The target is the sigma subunit of an adaptor protein (AP) complex from Glomeromycetes fungi. Its binding site is a mainly helical patch of hydrophobic side chains, bordered by acidic residues and by an arginine from a nearby strand.

Target sequence: MLRFFLFINKQGQTRFSRYYNVQLQPEERVLMEADISRKCLKRGDSQCSIFEFREYKLAFRRYASLFFVIGFDEEENHLAILELVHAYVEILNAYFDNVCELDIMFNIEKVHVILEEMVLNGRIVETNKNNVLAPVLEMDKTSK

Starting antibody Fv: VH: QVQLQESGPGLVKPSETLSLTCTVSGFSVDYFGWHWVRQAPGKGLEWLGVIDVFGETHYNTPFTSRLTISVDTSKNQFSLKLSSVTAADTAVYYCARPGSRILLHWGQGTLVTVSS VL: EIVLTQSPDFQSVTPKEKVTITCRASQSISKNLHWYQQKPDQSPKLLIKHASFLESGIPSRFSGSGSGTDFTLTINSLEAEDAATYYCQQSNSLPMTFGQGTKLEIK

Computed backbone of the complex, before any changes:
Amino acid sequence: MLRFFLFINKQGQTRFSRYYNVQLQPEERVLMEADISRKCLKRGDSQCSIFEFREYKLAFRRYASLFFVIGFDEEENHLAILELVHAYVEILNAYFDNVCELDIMFNIEKVHVILEEMVLNGRIVETNKNNVLAPVLEMDKTSK
Amino acid sequence: QVQLQESGPGLVKPSETLSLTCTVSGFSVDYFGWHWVRQAPGKGLEWLGVIDVFGETHYNTPFTSRLTISVDTSKNQFSLKLSSVTAADTAVYYCARPGSRILLHWGQGTLVTVSS
Amino acid sequence: EIVLTQSPDFQSVTPKEKVTITCRASQSISKNLHWYQQKPDQSPKLLIKHASFLESGIPSRFSGSGSGTDFTLTINSLEAEDAATYYCQQSNSLPMTFGQGTKLEIK
């Protein structure tokens, strides 16, 4: 099961979070995110890696001055998680046209919506770029 | 439809605080950064600042000490306060929502005149 | 701060002619440049995003090009309704900045 998604900038600030069935109070989440930030910054020579963290495994990818982090449990396939990290960044990049921190700072709605098309209750349900983006682009048409 | 509507007094005295509100319909203020831009009569556009989705503010350099941008989620509004105004602050003030980093949706603008 | 300088400041143009407006950035902004049209007593309207991508609903006579520091807006057969002031704007970094504007009038 997927447990959380985080975007963390190079200053260690969380720019996006989504948790799935995690028994942590808000204060505990802040502390955990700070610990994750430090570990990702220490590994800064890798584009993508998986490592142990508390009761979770973490997969992360660096892109556009952000760390894209997925926390997951022992039941998940590592290759599927690596593919998910890659797909999510590629889909965000296609939607925002070279996604960067300012895109998230000014419009977080679509970051949430895109993730919800890919993951339902901690389960991967879609990774195809066109299938994820089609409903998101339809939302944009009805908003206009 | 996205609609943004600026409101506030059209006349402000020198040395006082200019205060404007932007009322948002069609979207929640929580999910977007909110920008203010102004245009002095016969002049160009000047970006004033933004409040981002994290509640952090970023101001254009000349306004760092005088400008306050805030959000009221209960009223689905965001606001601008500019202190210690002079005649140079006479302008049409626009609120704006980005599509991304691009200012896609603009209010109609409201003229504020600074005069004694 | 990134300064954007437009050229020309003003141009009077005959209908159906080609119009070219330039925007020069004080440092590289990649393709993070956008063009707006503003008619009298109206709010600015987005024309071109990311240097060259036409916004939905904008006539195809408008086009944009450029990358880095030098950008161009082109109107390929000016129509009377195109009389307006045109602004470039950069989104590469904060503070966001605008060019000084280019006013087009019809002869």
């Amino acid at each position: 099961m997927l447990r959380f998604f985080l975007f963390i900038n190079k200053q260690g600030q969380t720019r996006f979070s989504r948790y799935y069935n995690v028994q942590l109070q808000p204060e505990e989440r802040v502390l955990m995110e700070a610990d994750i930030s430090r570990k990702c910054l220490k590994r800064g020579d890798s584009q993508c890696s998986i490592f142990e963290f508390r009761e979770y495994k973490l997969a992360f990818r660096r892109y556009a001055s952000l760390f894209f982090v997925i926390g997951f449990d022992e039941e998940e396939n590592h290759l599927a998680i690596l593919e998910l990290v890659h797909a999510y960044v590629e889909i965000l990049n296609a939607y925002f046209d070279n996604v960067c921190e300012l895109d998230i700072m000014f419009n977080i709605e679509k970051v949430h919506v895109i993730l919800e098309e890919m993951v339902l209750n901690g389960r991967i349900v879609e990774t195809n770029k066109n299938n994820v983006l089609a409903p998101v682009l339809e939302m944009d048409k009805t908003s206009k | 439809q996205v609609q943004l509507q600026e409101s506030g007094p059209g006349l402000v005295k020198p040395s006082e605080t200019l205060s404007l509100t932007c009322t948002v319909s069609g979207f929640s203020v929580d999910y977007f950064g909110w920008h203010w831009v102004r245009q002095a009569p016969g002049k160009g556009l000047e970006w004033l600042g933004v409040i981002d989705v994290f509640g952090e503010t970023h101001y254009n350099t000349p306004f760092t000490s005088r400008l306050t941008i805030s959000v009221d989620t209960s009223k689905n509004q965001f606001s601008l306060k500019l202190s210690s105004v002079t005649a140079a602050d006479t302008a049409v003030y626009y609120c704006a929502r980005p599509g991304s980093r691009i200012l896609l949706h603009w209010g109609q603008g409201t003229l504020v005149t600074v005069s004694s | 701060e990134i300064v954007l300088t437009q050229s020309p400041d003003f141009q009077s143009v005959t209908p159906k002619e080609k119009v070219t407006i330039t925007c020069r950035a004080s440092q590289s902004i990649s393709k993070n440049l956008h063009w707006y049209q503003q008619k009298p007593d109206q709010s600015p309207k987005l024309l071109i995003k990311h240097a060259s991508f036409l916004e939905s609903g904008i006539p195809s006579r408008f086009s944009g090009s450029g990358s880095g520091t030098d950008f161009t807006l082109t109107i390929n057969s000016l129509e009377a309704e195109d009389a307006a002031t045109y602004y470039c704007q950069q989104s590469n970094s904060l503070p966001m900045t605008f060019g000084q504007g280019t006013k087009l009038e019809i002869k």

Numbering is sequential along each chain, and antibody residues are marked VH or VL. Target L102, M105, F106 and I108 form the hydrophobic patch, with R15, D97, D103, N107 and E109 around it. All structures are computed, and the effect of each replacement is inferred from the predicted interface rather than measured.

## Candidate 1: VH R101I

VH R101I is predicted to diminish binding relative to the starting design. This CDR-H3 arginine lies against target C100, L102 and D103 and forms a salt bridge with D103. With isoleucine, the antibody cannot be placed reliably, probably because a short, neutral side chain cannot pair with the carboxylate.

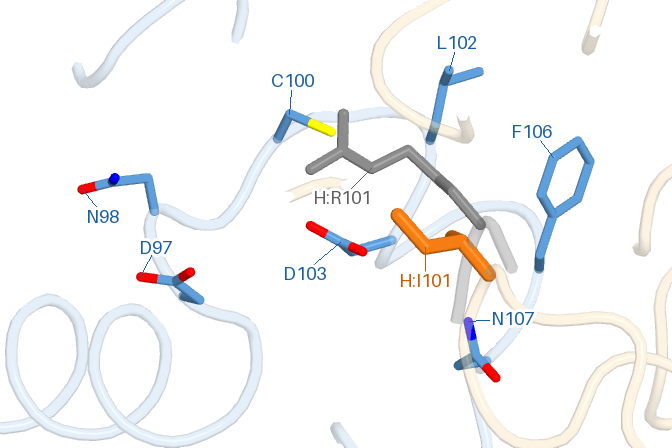
VH R101I near target C100, L102 and D103, with the old side chain gray, the new one orange and target residues blue. The close-ups each come from a single predicted structure, whose polar contacts are dashed; the description keeps to bonds found in a majority of the models.

## Candidate 2: VH H58L

Predicted binding also diminishes with VH H58L. The CDR-H2 histidine rests on target M105, whereas the leucine variant has no dependable modelled arrangement. Leucine is ordinarily a reasonable neighbour for methionine, so this contact alone does not explain the loss.

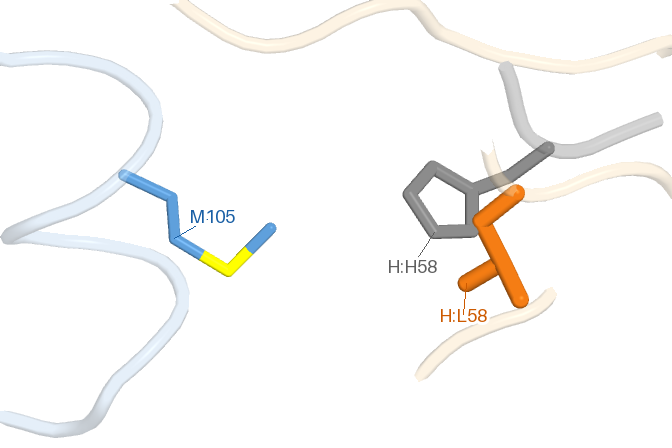
VH H58L beside target M105.

## Candidate 3: VH S100G

VH S100G is predicted to boost binding greatly and becomes the running best. The CDR-H3 serine hydrogen-bonds to target D103; glycine gives up that bond and only grazes target F96, D103, F106 and N107.

Elsewhere, VH R101 gains a backbone hydrogen bond to target D103 while losing its packing on L102, and VL H50 gains a hydrogen bond to the backbone of target F96. Removing the side chain may let the loop settle more favorably, outweighing the lost bond.

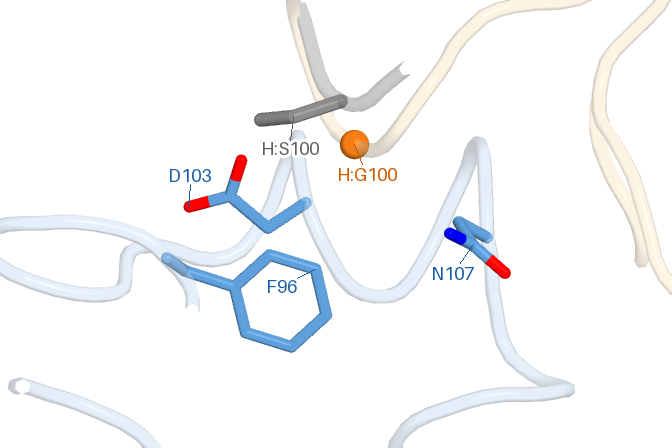
VH S100G with target F96, D103 and N107.

## Candidate 4: VH V53S

VH V53S is predicted to diminish binding sharply. In CDR-H2, valine packs against target M105 and I108 while its backbone hydrogen-bonds to that of M105. The serine variant yields no trustworthy complex. Serine has the same backbone groups, so lost hydrophobic packing is the likelier cause.

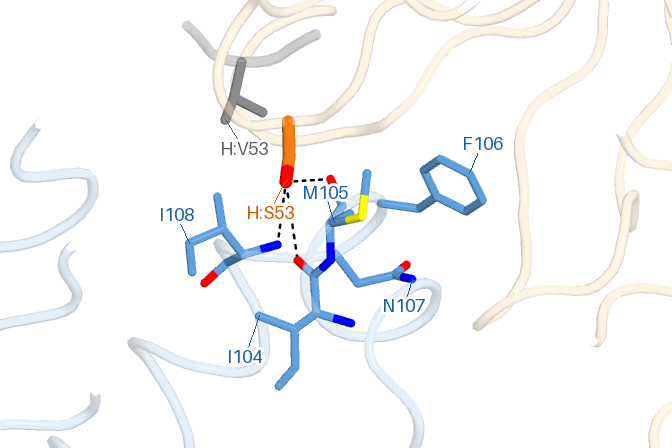
VH V53S among target M105, F106 and I108.

## Candidate 5: VH G33W

With VH G33W, predicted binding is greatly diminished. This CDR-H1 glycine shares a main-chain hydrogen bond with target F106. Such a close approach probably leaves no room for an indole ring, although the variant's placement is too uncertain to confirm a clash.

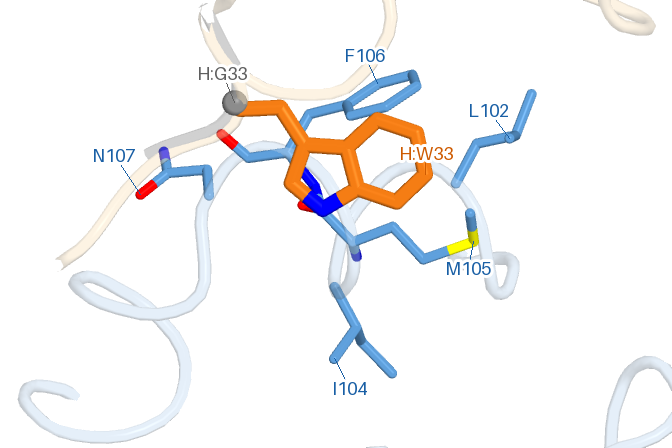
VH G33W laid onto the earlier design's pose, near target M105, F106 and N107.

## Candidate 6: VH Y31R/F54E and VL H50R

Together, VH Y31R/F54E and VL H50R are predicted to diminish binding severely. In the running best, VH Y31 bonds backbone to backbone with target I108 and rests on E109, while VH F54 covers target R15 and M105. VL H50 meets target D97 and the backbone of target F96.

The new charges look complementary to these neighbours, yet no reliable complex emerges. Losing the rings may cost more than charge pairing returns, but the replacements cannot be judged separately.

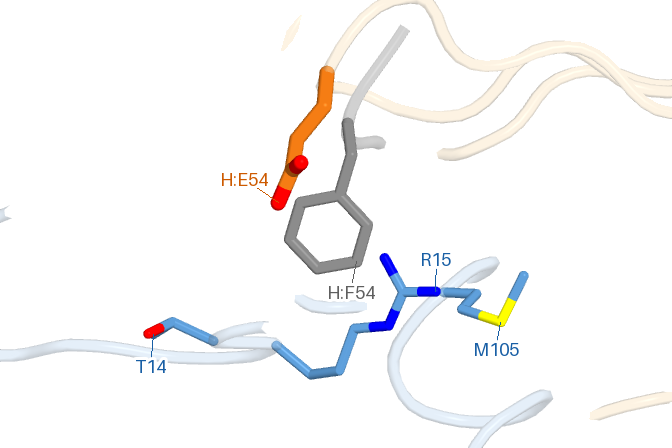
VH F54E laid onto the earlier design's pose, beside target T14, R15 and M105.

## Candidate 7: VH G33Y

VH G33Y greatly diminishes predicted binding. Where glycine hydrogen-bonds to the main chain of target F106, tyrosine leaves the binding geometry unresolved. As with tryptophan, crowding is a plausible reason.

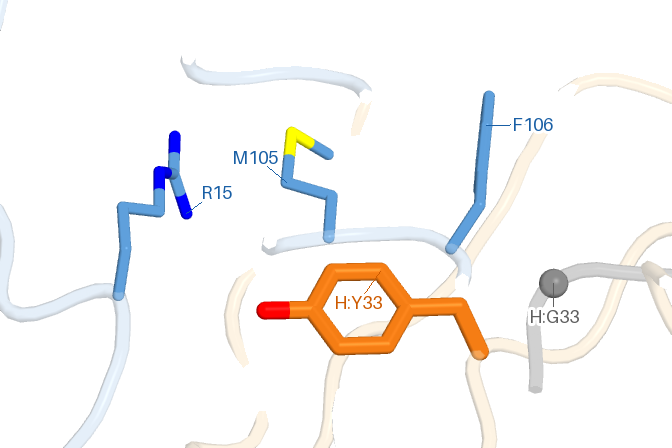
VH G33Y with target R15, M105 and F106.

## Candidate 8: VL M96F

VL M96F is predicted to boost binding and joins VH S100G in the running best. Methionine at this CDR-L3 position contacts target F106, whereas phenylalanine reaches both F106 and L102. The broad, rigid ring appears to cover the hydrophobic patch more fully.

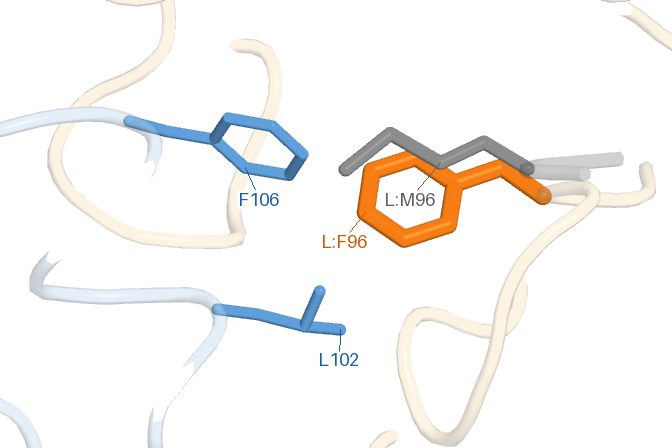
VL M96F beside target L102 and F106.

## Candidate 9: VH H35Y/R101K/H105W

VH H35Y/R101K/H105W is predicted to diminish binding sharply. Beforehand, VH H35 lies against target F106, and VH H105 just brushes target K144. VH R101 by now hydrogen-bonds to the backbones of target F96 and D97 as well as pairing with D103.

The variant cannot be positioned with confidence. Tyrosine may crowd target F106, and lysine offers fewer hydrogen-bond donors than arginine, but neither effect is isolated.

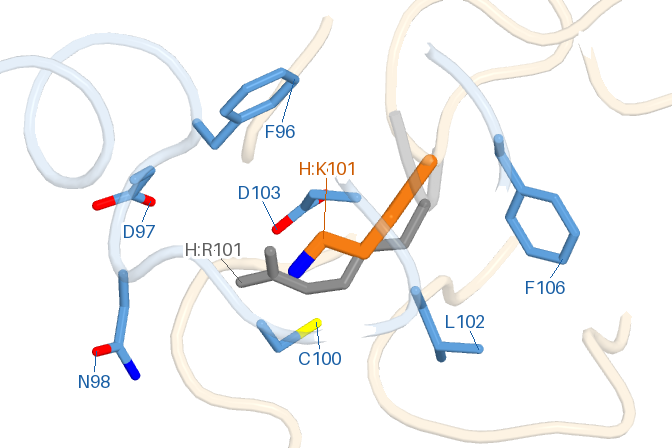
VH R101K near target F96, D97 and D103.

## Candidate 10: VH Y31T/P98L/G100Y

Predicted binding diminishes steeply with VH Y31T/P98L/G100Y. In the running best, VH Y31 packs against target I108 and E109, VH P98 meets target F106, and VH G100 skims the surface. No dependable contacts can be assigned afterward. Replacing both proline and glycine could reshape CDR-H3, and losing the CDR-H1 ring may also contribute.

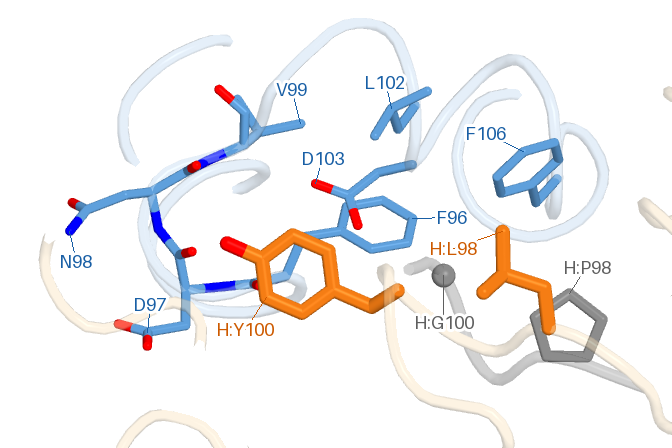
VH P98L/G100Y laid onto the earlier design's pose, near target F96, D103 and F106.

## Candidate 11: VH F32Q/F54Y and VL F53K

VH F32Q/F54Y with VL F53K is predicted to boost binding, and all three replacements are carried forward. VH Y54 still covers target R15 and M105, and trades packing on I108 for a hydrogen bond to the R15 backbone. In CDR-L2, VL K53 packs against target D97 and forms a salt bridge where phenylalanine hardly made contact. VH Q32 only brushes target F106, N107 and E109, whereas the former ring rested on N107 and E109.

VH G100 also gains a backbone hydrogen bond to target N107, while VH F27 leaves target S143 and VH E56 loses its salt bridge to target R15. The new polar contacts plausibly explain the gain, but credit belongs to the combination.

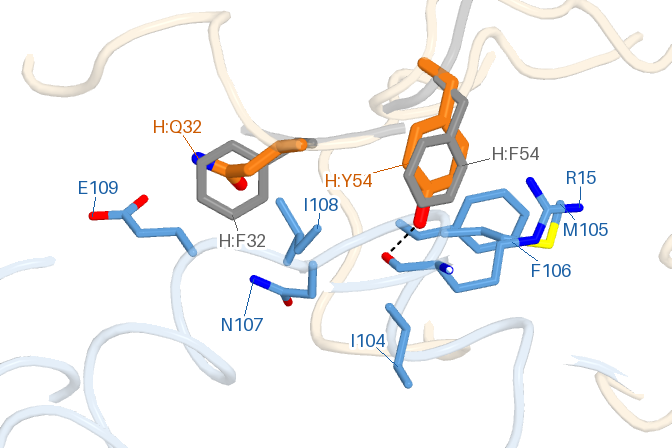
VH F32Q/F54Y with target R15, M105, N107 and E109.

## Candidate 12: VH Y54V

VH Y54V is predicted to diminish binding greatly. Tyrosine spans target R15 and M105 and hydrogen-bonds to the R15 backbone; with valine, the modelled complex becomes uncertain. A short, branched side chain probably lacks the reach for this packing and has no hydroxyl to offer.

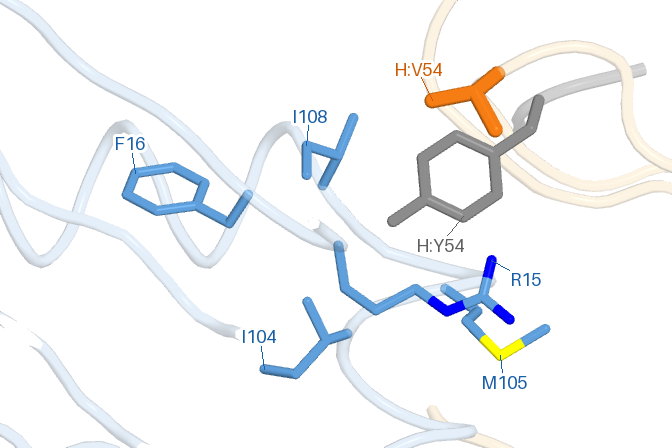
VH Y54V near target R15, M105 and I108.

## Candidate 13: VL L94F

VL L94F strongly diminishes predicted binding. Both side chains at this CDR-L3 position contact target L102 and F106. Elsewhere, VH R101 gains packing on target L102, but VH Y31 loses it on target E109 and VH H58 on target M105. The larger ring may shift the antibody, although these modest changes do not fully explain so large a loss.

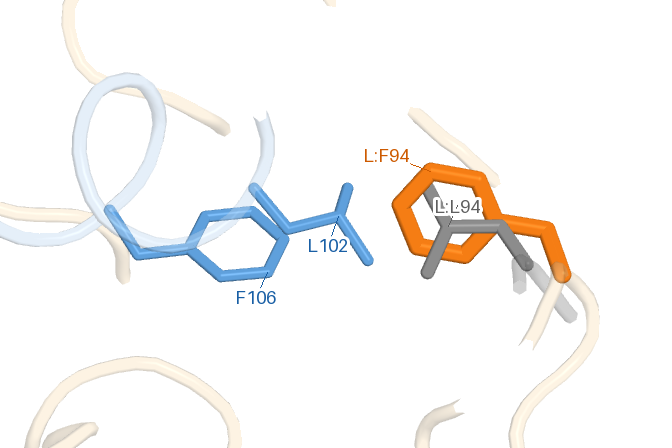
VL L94F beside target L102 and F106.

## Candidate 14: VH G33D

VH G33D is predicted to diminish binding severely. Glycine's backbone bond to target F106 gives way to an unresolved complex. Since aspartate fares poorly just as the much larger aromatics do, the position may have little room for any side chain.

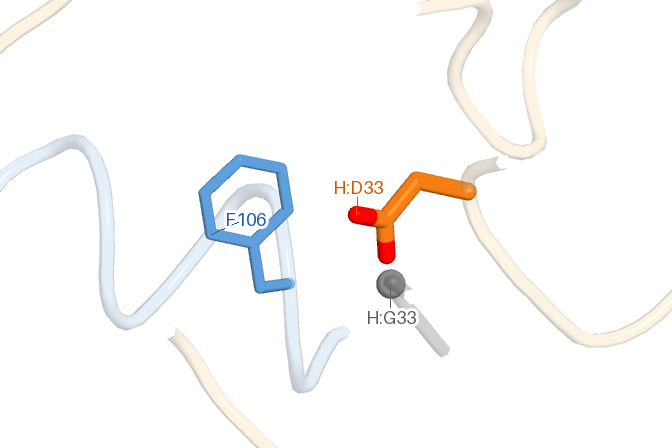
VH G33D beside target F106.

## Candidate 15: VH Q32E/Y54M and VL H50L

Combining VH Q32E/Y54M with VL H50L greatly diminishes predicted binding. Methionine and leucine cannot reproduce the side-chain hydrogen bonds from VH Y54 and VL H50 to the backbones of target R15 and F96. Glutamate also adds negative charge where glutamine lightly touches target E109. Any of these could matter, and the variant gives no reliable structure to distinguish them.

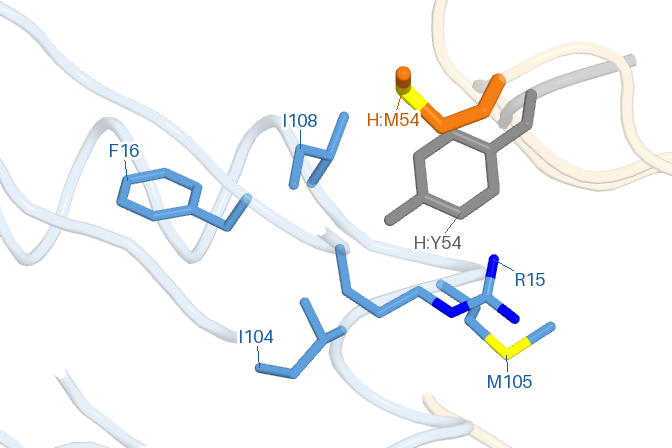
VH Y54M near target R15, M105 and I108.

## Candidate 16: VH V53A/G100S/R101K

VH V53A/G100S/R101K is predicted to diminish binding sharply. VH A53 keeps the backbone bond to target M105 and contact with I108, but loses packing on M105 and F106. VH K101 retains most of arginine's contacts, including the salt bridge, yet lacks its backbone hydrogen bond to target D103.

VH S100 again hydrogen-bonds to target D103, and VH E56 again pairs with target R15, without making up the difference. Candidate 3 suggests that serine contributes to the loss, though its share here is unknown.

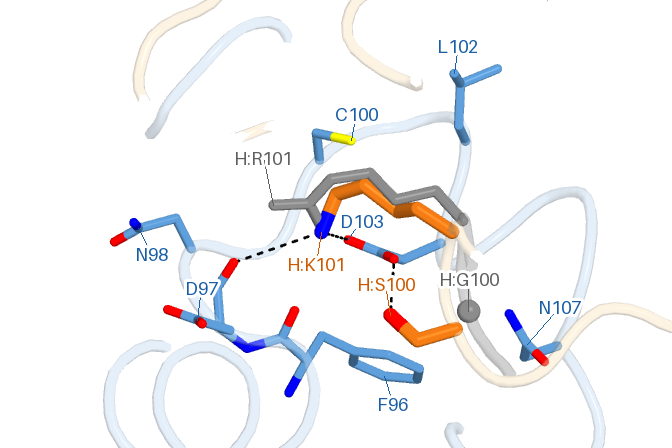
VH G100S/R101K with target F96, D97, D103 and N107.

## The resulting design

Candidate 11 is the overall best, carrying VH F32Q/F54Y/S100G and VL F53K/M96F. Its interface is modelled with confidence, and these replacements together are predicted to boost binding greatly over the start.

Final sequence: VH: QVQLQESGPGLVKPSETLSLTCTVSGFSVDYQGWHWVRQAPGKGLEWLGVIDVYGETHYNTPFTSRLTISVDTSKNQFSLKLSSVTAADTAVYYCARPGGRILLHWGQGTLVTVSS VL: EIVLTQSPDFQSVTPKEKVTITCRASQSISKNLHWYQQKPDQSPKLLIKHASKLESGIPSRFSGSGSGTDFTLTINSLEAEDAATYYCQQSNSLPFTFGQGTKLEIK

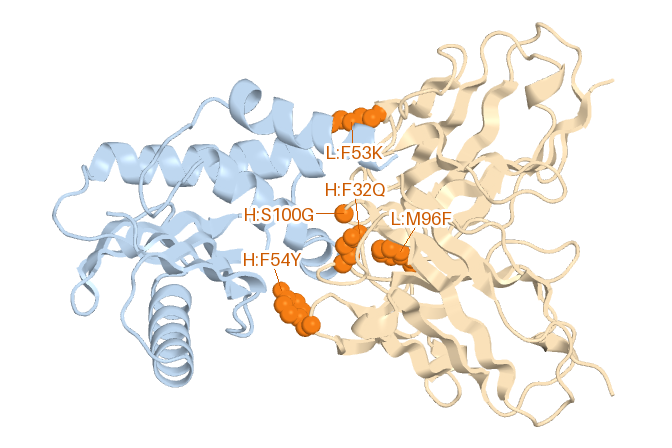
The whole final complex, with the target pale blue, the antibody pale orange and side chains that differ from the start as orange spheres.

## What this target wants

The predictions favor a close backbone approach to target M105, F106, N107 and I108, made by VH V53, G33, G100 and Y31, respectively. Glycine is preferred over every alternative tried at VH 33 and 100. The hydrophobic patch calls for carefully sized side chains: valine at VH 53, leucine at VL 94 and phenylalanine at VL 96, with VH H35, V50 and P98 also surrounding target F106.

At the polar rim, the models favor arginine at VH 101 against target D103 and an aromatic ring at VH 54 against target R15. Tyrosine there and lysine at VL 53, facing target D97, are supported as part of a set with VH Q32.

The predictions argue against adding side chains at the two glycines, shrinking VH 53 or 54, enlarging VL 94, and placing isoleucine at VH 101 or leucine at VH 58. An extra hydrogen bond or salt bridge appears worthwhile only when the close fit is preserved.